Target, the ethyl tert-butyl ether degradation protein EthD from Chitinophagaceae (possibly one domain of it): MYKVTVLYEHPTDPDAFEKHFKEHHLPLAQAMARMSRIEITRFETSADGGKPAYYRMAEIFFTSKQVMEETMGSPEGQATINDLHNLTTTGVKILLGNVE

Starting binder, a nanobody (VHH) of 123 residues: QVQLVETGGGLVQAGGSLRLSCAASGSTSRIRTMGWFRQAPGKEREFVATISWRDGSTYYADSVKGRFTISRDNGKNMVYLQMHSLKPEDTAIYYCAAASVESDGYPLFYLYWGQGTQVTVSS

In silico complex, binder last:
């Protein structure tokens, strides 16, 4: 298994983020037919009562690195990547790796 | 919405040096990573170097480590590629690219690309 991890920084307008994420971004991501699954996380308050380092995480699973590259390079994958700038202004970090 | 313009390409003899510049304009507040890629004739575009907009951390392709340095001008939305000890194998069109995400040199995540500047290294 290969995984793309997306870490979303805290948005300036969380309500707008949530609306766009659920109504537009997630449907675009779900159109990527060759992904194995997607998992969405909302992080909880840190143990010290403060904000966690990130707001949300998406984990997108693929059977191999090659399938990930073909899927993310497809029109559906590129539309999902292109929509990130509509979703938030504060930042997104992308990490790629093998699931062991 | 983001325009990237490369300058500084040209013809240089092997062992020589060049400095490439990339100016970003337009909606630049969302840039998180900038980098350089290159494409030689008949080859696929390949990663050269990236720099994070947040903390200035850098990442290099193995083929250029120790010879190339990527850097950023604070406050001017400029990125540079200083190239030393140039080899004929470095001959390519060099592209500046920008991403609104932090990522390690995967071109799939770069939304904005310049038109490229030619670097030719003669033997």
């Amino acid at each position: 298994m290969y995984k793309v991890t997306v870490l979303y920084e805290h948005p300036t307008d969380p309500d707008a983020f949530e609306k766009h994420f659920k109504e537009h971004h997630l449907p675009l991501a779900q159109a990527m037919a060759r992904m194995s699954r997607i998992e969405i996380t909302r992080f909880e308050t840190s143990a010290d009562g403060g904000k966690p380092a990130y707001y949300r995480m998406a984990e997108i699973f693929f059977t191999s690195k090659q399938v990930m590259e073909e899927t993310m390079g497809s029109p559906e994958g590129q539309a999902t990547i292109n929509d990130l700038h509509n979703l938030t202004t504060t930042g997104v970090k992308i990490l790629l790796g093998n699931v062991e | 919405q983001v325009q990237l313009v490369e300058t500084g390409g040209g013809l240089v003899q092997a062992g020589g040096s060049l400095r490439l510049s990339c100016a970003a304009s337009g909606s630049t507040s969302r840039i998180r990573t900038m980098g350089w890629f290159r494409q030689a004739p008949g080859k696929e575009r390949e990663f050269v170097a990236t720099i994070s907009w947040r903390d200035g951390s850098t990442y290099y392709a193995d083929s250029v480590k120790g010879r190339f340095t990527i850097s950023r001008d604070n406050g001017k939305n400029m990125v540079y590629l200083q190239m030393h000890s140039l080899k004929p194998e470095d001959t390519a069109i060099y592209y500046c690219a920008a991403a609104s995400v932090e990522s390690d040199g995967y071109p799939l995540f770069y939304l904005y690309w310049g038109q490229g500047t030619q670097v030719t290294v003669s033997s």

Numbering runs sequentially along each chain, not by an antibody scheme. All structures and binding effects described here are predicted by computation, and none is measured.

The site on EthD spans helical residues between Lys65 and His85, strand residues including Val92, Ile94 and Leu96, and loop residues Glu9 and Thr89 to Gly91. In the starting binder, CDR1 reaches the target's His85, Thr89 and Thr90 through Arg30 and Arg32, while Arg54 of CDR2 forms a salt bridge with the target's Glu9. CDR3 supplies the rest: Val101 and Glu102 lie along the strand, and Tyr106, Leu108, Phe109 and Leu111 meet the helices and neighboring strand side chains. Each round is built on and compared with the reference, the best design so far.

## Round 1: R30I/V101A

R30I/V101A is predicted to improve binding and becomes the reference. In CDR1, Arg30 hydrogen-bonds to the backbone of the target's His85 and rests against His85 and Thr89; Ile30 keeps only the packing on His85. In CDR3, Ala101 touches the target's Val92 and Ile94 just as valine does, with less bulk.

Elsewhere, the binder's Tyr112 gains a hydrogen bond to the target's Asn82, and its Glu102 no longer sits near the like charge of the target's Glu9. The smaller residue may let CDR3 settle more comfortably, but the benefit cannot be assigned to either replacement alone.

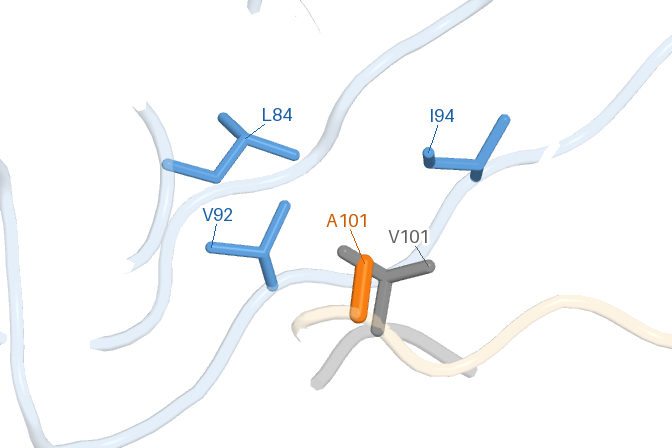
V101A beside the target's Leu84, Val92 and Ile94, with the old side chain in gray, the new one in orange and target residues in blue. The close-ups each come from a single predicted structure, whose polar contacts are dashed; the description keeps to bonds found in a majority of the models.

## Round 2: L108Y/F109L

With L108Y/F109L, the binder is far less likely to bind, by the model, and has no reliable placement on the target. In the reference, these CDR3 residues cover a hydrophobic patch: Leu108 lies on the target's Met72, and Phe109 on Ile81, Ile94 and Leu96. Tyrosine may crowd the first position, or leucine may underfill the second.

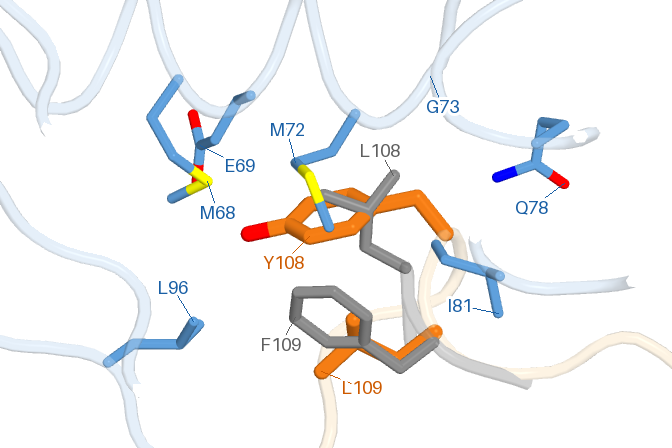
L108Y/F109L with the target's Met68, Glu69, Met72, Gly73, Gln78, Ile81 and Leu96.

## Round 3: I30S/R32Y

The CDR1 pair I30S/R32Y is predicted to diminish binding. Ser30 only grazes the target's His85, where isoleucine packs. Tyr32 gives up arginine's packing and backbone hydrogen bond at the target's Thr89, instead lying against Gly91 and hydrogen-bonding to Glu9. The binder's Tyr112 also loses its bond to Asn82. The new contacts apparently do not make up for those lost.

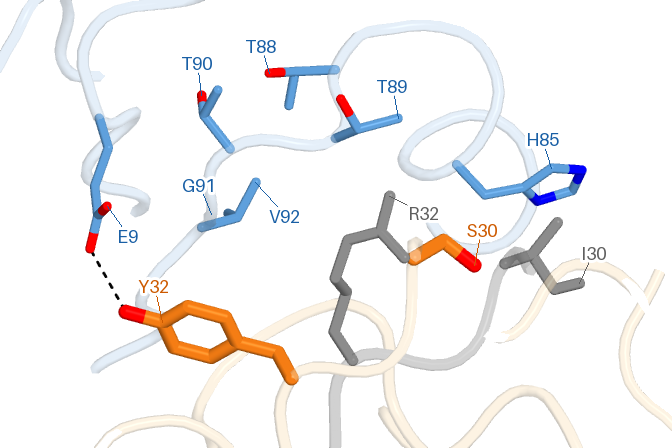
I30S/R32Y near the target's Glu9, His85 and the stretch from Thr88 to Val92.

## Round 4: A101S

A101S is predicted to impair binding. Serine still meets the target's Val92 and Ile94, but the bond from the binder's Tyr112 to Asn82 disappears. A likely cost is placing a hydroxyl against nonpolar side chains, which cannot replace its hydrogen bonds to water.

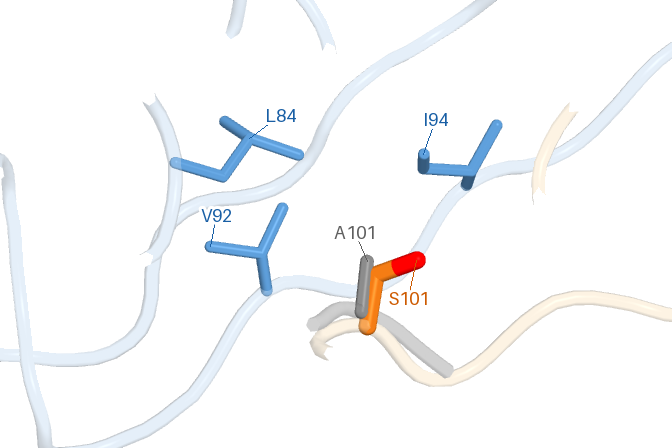
A101S beside the target's Leu84, Val92 and Ile94.

## Round 5: L108P

L108P is predicted to diminish binding sharply. The reference's Leu108 packs against the target's Met72, whereas the proline variant yields no trustworthy complex. Proline shortens the side chain's reach, restricts the backbone and removes its amide hydrogen, any of which could upset this part of CDR3.

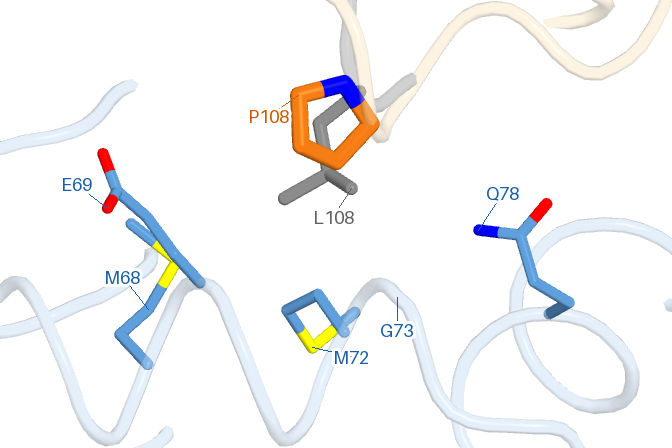
L108P with the target's Met68, Glu69, Met72, Gly73 and Gln78.

## Round 6: S100T/A101L

By the model, S100T/A101L makes the nanobody much less likely to bind, and its position on EthD becomes uncertain. In the reference, Ser100 of CDR3 just brushes the target's His85, and Ala101 fits against Val92 and Ile94. Leucine may be too large for that space, although threonine's share is not separated.

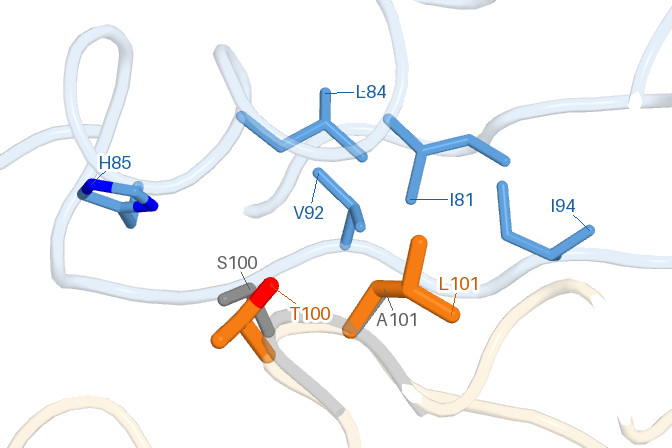
S100T/A101L among the target's Ile81, Leu84, His85, Val92 and Ile94.

## Round 7: S100E

S100E is predicted to impair binding. Where serine makes only glancing contact, glutamate packs on the target's His85 and hydrogen-bonds to both its side chain and its backbone, while the binder's Tyr112 loses Asn82. Added hydrogen bonds need not be a net gain: partly burying a carboxylate may cost more than they return.

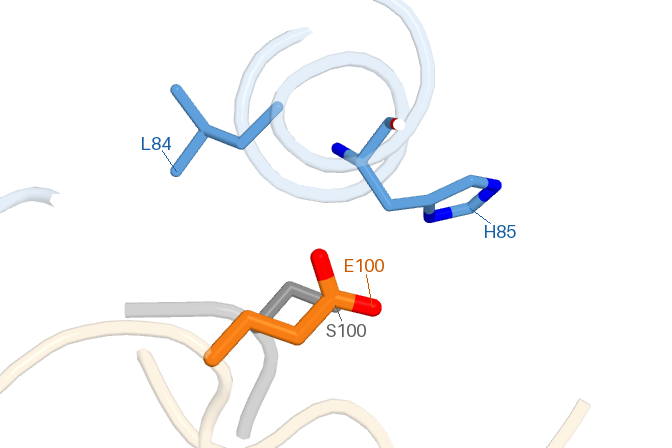
S100E next to the target's Leu84 and His85.

## Round 8: S29F/A101V

The S29F/A101V variant is less likely to bind, by the model. Ser29 of CDR1 has no lasting contact with the target, and phenylalanine only skims Thr89. Val101 touches the same target residues as alanine, Val92 and Ile94.

The binder's Glu102 again approaches the target's Glu9, and the Tyr112 bond to Asn82 is lost. This reverses the side effects of round 1 and suggests that valine seats the loop less well, though Phe29 may contribute.

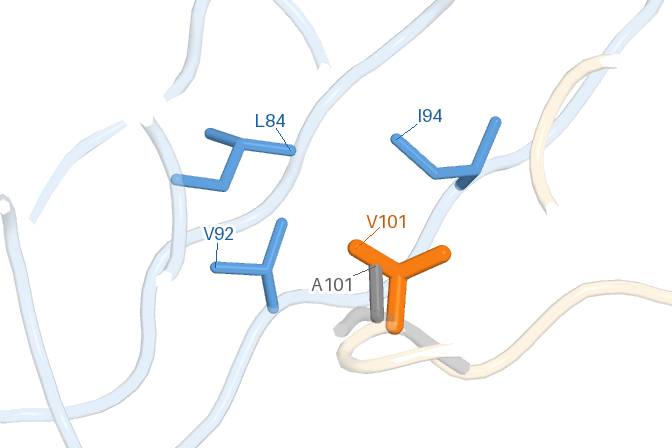
A101V beside the target's Leu84, Val92 and Ile94.

## Round 9: R32Y

R32Y alone leaves predicted binding about the same, and the reference keeps arginine. Tyrosine trades the packing and backbone hydrogen bond at the target's Thr89 for packing on Gly91, apparently an even exchange. This points to I30S as the main liability in round 3, at least alongside Tyr32.

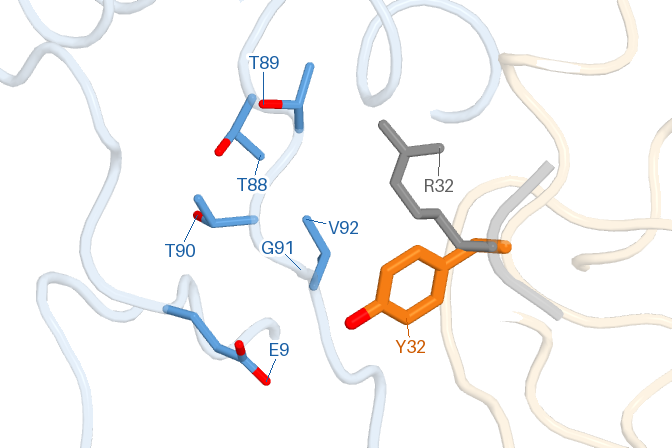
R32Y near the target's Glu9 and the stretch from Thr88 to Val92.

## Round 10: L108V/F109Y

L108V/F109Y is predicted to impair binding severely, with no dependable binding mode remaining. Valine is shorter than the leucine that reaches the target's Met72, and tyrosine adds a hydroxyl to the ring that sits among Ile81, Ile94 and Leu96. Either could spoil the nonpolar fit, even though both replacements look conservative.

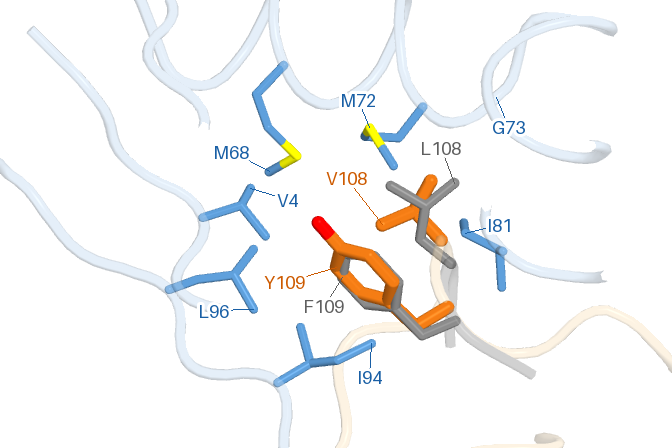
L108V/F109Y with the target's Val4, Met68, Met72, Gly73, Ile81, Ile94 and Leu96.

## Round 11: S100P

S100P is predicted to boost binding, and it joins Ile30 and Ala101 in the reference. Serine's faint contact with the target's His85 gives way to proline packing against Ile81 and Leu84. The binder's Arg32 also gains a hydrogen bond to the backbone of the target's Thr90. The compact, nonpolar ring probably suits this helix surface better than serine or glutamate, and may hold CDR3 in a useful shape.

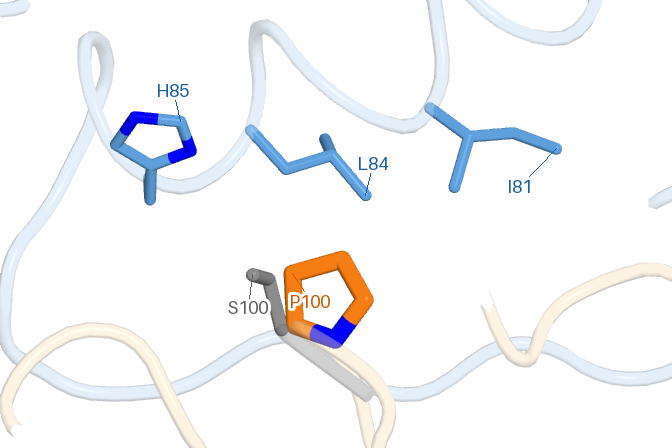
S100P beside the target's Ile81, Leu84 and His85.

## Round 12: Y106D

Y106D leaves the binder far less likely to bind, by the model, and no convincing complex forms. Tyr106 of CDR3 packs on the target's Lys65, Met68 and Leu96 and hydrogen-bonds to Glu69. Aspartate lacks that broad ring and would bring a negative charge toward Glu69, which plausibly explains the loss.

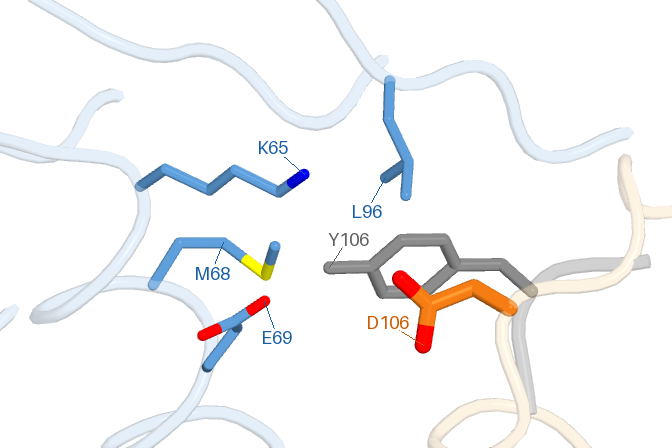
Y106D with the target's Lys65, Met68, Glu69 and Leu96.

## Round 13: L108G

A large drop in binding is predicted for L108G. Glycine keeps the backbone hydrogen bond to the target's Gln78 but loses leucine's packing on Glu69 and Met72. The effect spreads: the binder's Tyr106 loses its contact with Lys65 and its bond to Glu69, and Pro100 leaves Leu84. The leucine side chain therefore seems to brace the surrounding loop as well as cover the helix.

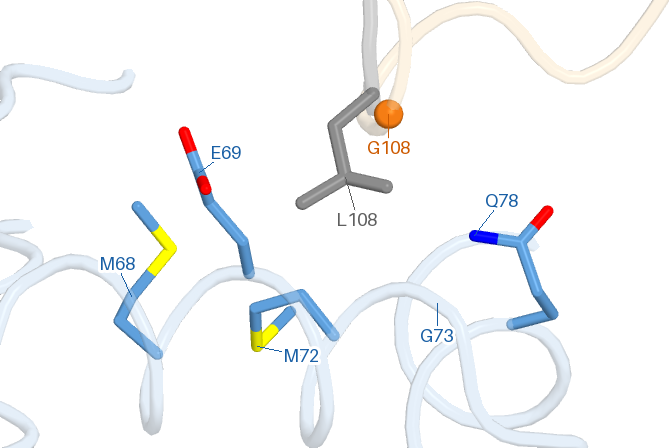
L108G with the target's Met68, Glu69, Met72, Gly73 and Gln78.

## Round 14: A101I

A101I is predicted to diminish binding greatly. Isoleucine adds the target's Leu84 to alanine's contacts with Val92 and Ile94, but the binder's Pro100 loses Leu84. Glu102 loses its backbone hydrogen bond with the target's Ile94, and Arg32 its bond to Thr90. The extra bulk appears to pry CDR3 from the strand, in keeping with the variants carrying valine or leucine here.

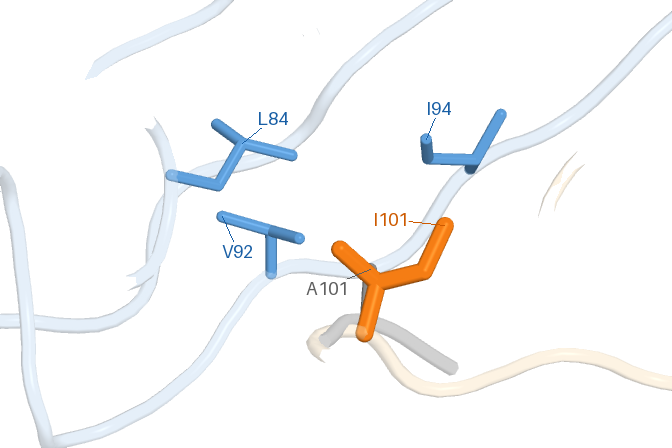
A101I beside the target's Leu84, Val92 and Ile94.

## Round 15: P100K/D104R

P100K/D104R is predicted to impair binding heavily. Lys100 packs against and hydrogen-bonds to the target's Asn82 and His85, abandoning proline's contacts with Ile81 and Leu84. At CDR3 position 104, neither aspartate nor arginine touches the target consistently.

The binder's Arg32 loses its bond to Thr90, Leu108 loses Met72, and Glu102 moves back toward the target's Glu9. As in round 7, polar contacts from position 100 accompany a poorer prediction, but an indirect effect of Arg104 cannot be excluded.

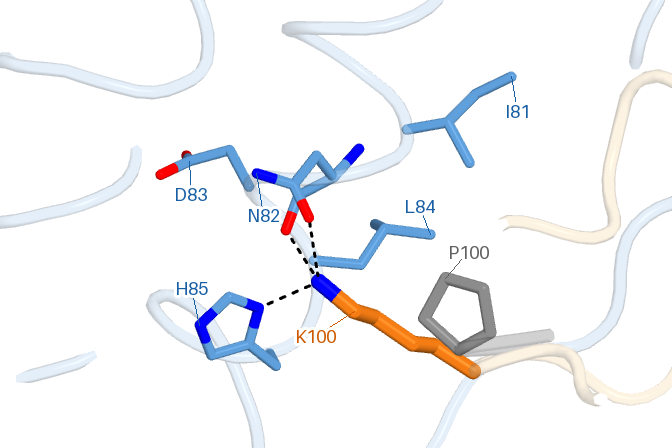
P100K along the target's Ile81, Asn82, Asp83, Leu84 and His85.

## Round 16: S103I

With S103I, the nanobody is more likely to bind, by the model, and the replacement is carried forward. Ser103 of CDR3 hardly reaches the target's Ile94, whereas isoleucine packs against it, and the binder's Glu102 gains contact with Lys93. Pro100 loses Leu84 and Leu108 loses Met72, so the added nonpolar cover on the strand seems to outweigh some rearrangement at the helices.

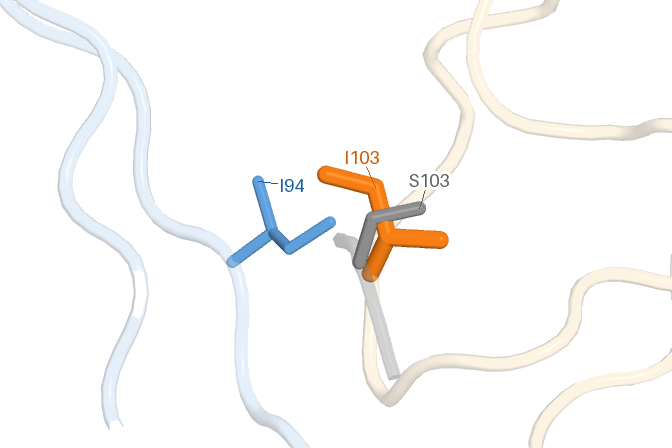
S103I against the target's Ile94.

## The resulting design

The best design overall carries R30I/S100P/V101A/S103I: QVQLVETGGGLVQAGGSLRLSCAASGSTSIIRTMGWFRQAPGKEREFVATISWRDGSTYYADSVKGRFTISRDNGKNMVYLQMHSLKPEDTAIYYCAAAPAEIDGYPLFYLYWGQGTQVTVSS

It is far more likely to bind than the starting nanobody, by the model, although confidence in its predicted interface is only moderate.

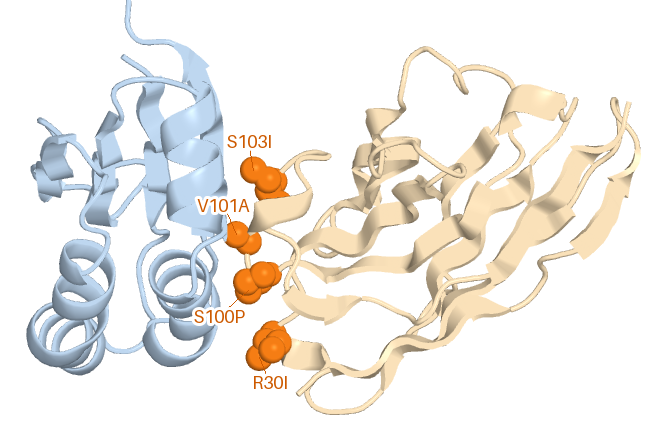
The whole final complex, with the target in pale blue, the binder in pale orange and side chains that differ from the start as orange spheres.

## What this target wants

The predictions favor a CDR3 that fits closely over the nonpolar surface between the target's helices and strands. The binder's Tyr106 supplies a ring against Lys65, Met68 and Leu96, and a hydrogen bond to Glu69. Leu108 packs on Glu69 and bonds through its backbone to Gln78. Phe109 contacts Val4, Met72, Ile81, Ile94 and Leu96, with Leu111 on Ile81 and Asn82. Every variant at 106, 108 or 109 fares far worse in the model, though 109 is only changed together with 108.

Toward the strand, the predictions favor compact proline at binder position 100, small nonpolar alanine at 101 and a larger hydrophobic side chain at 103, with Glu102 pairing its backbone with the target's Val92 and Ile94. At the edge, isoleucine appears preferable to serine at binder position 30, position 32 accepts arginine or tyrosine, and Arg54 keeps its salt bridge to Glu9, though its importance is untested.

The predictions argue against bulk or a hydroxyl at 101, long charged side chains at 100, and giving up nonpolar packing for extra hydrogen bonds.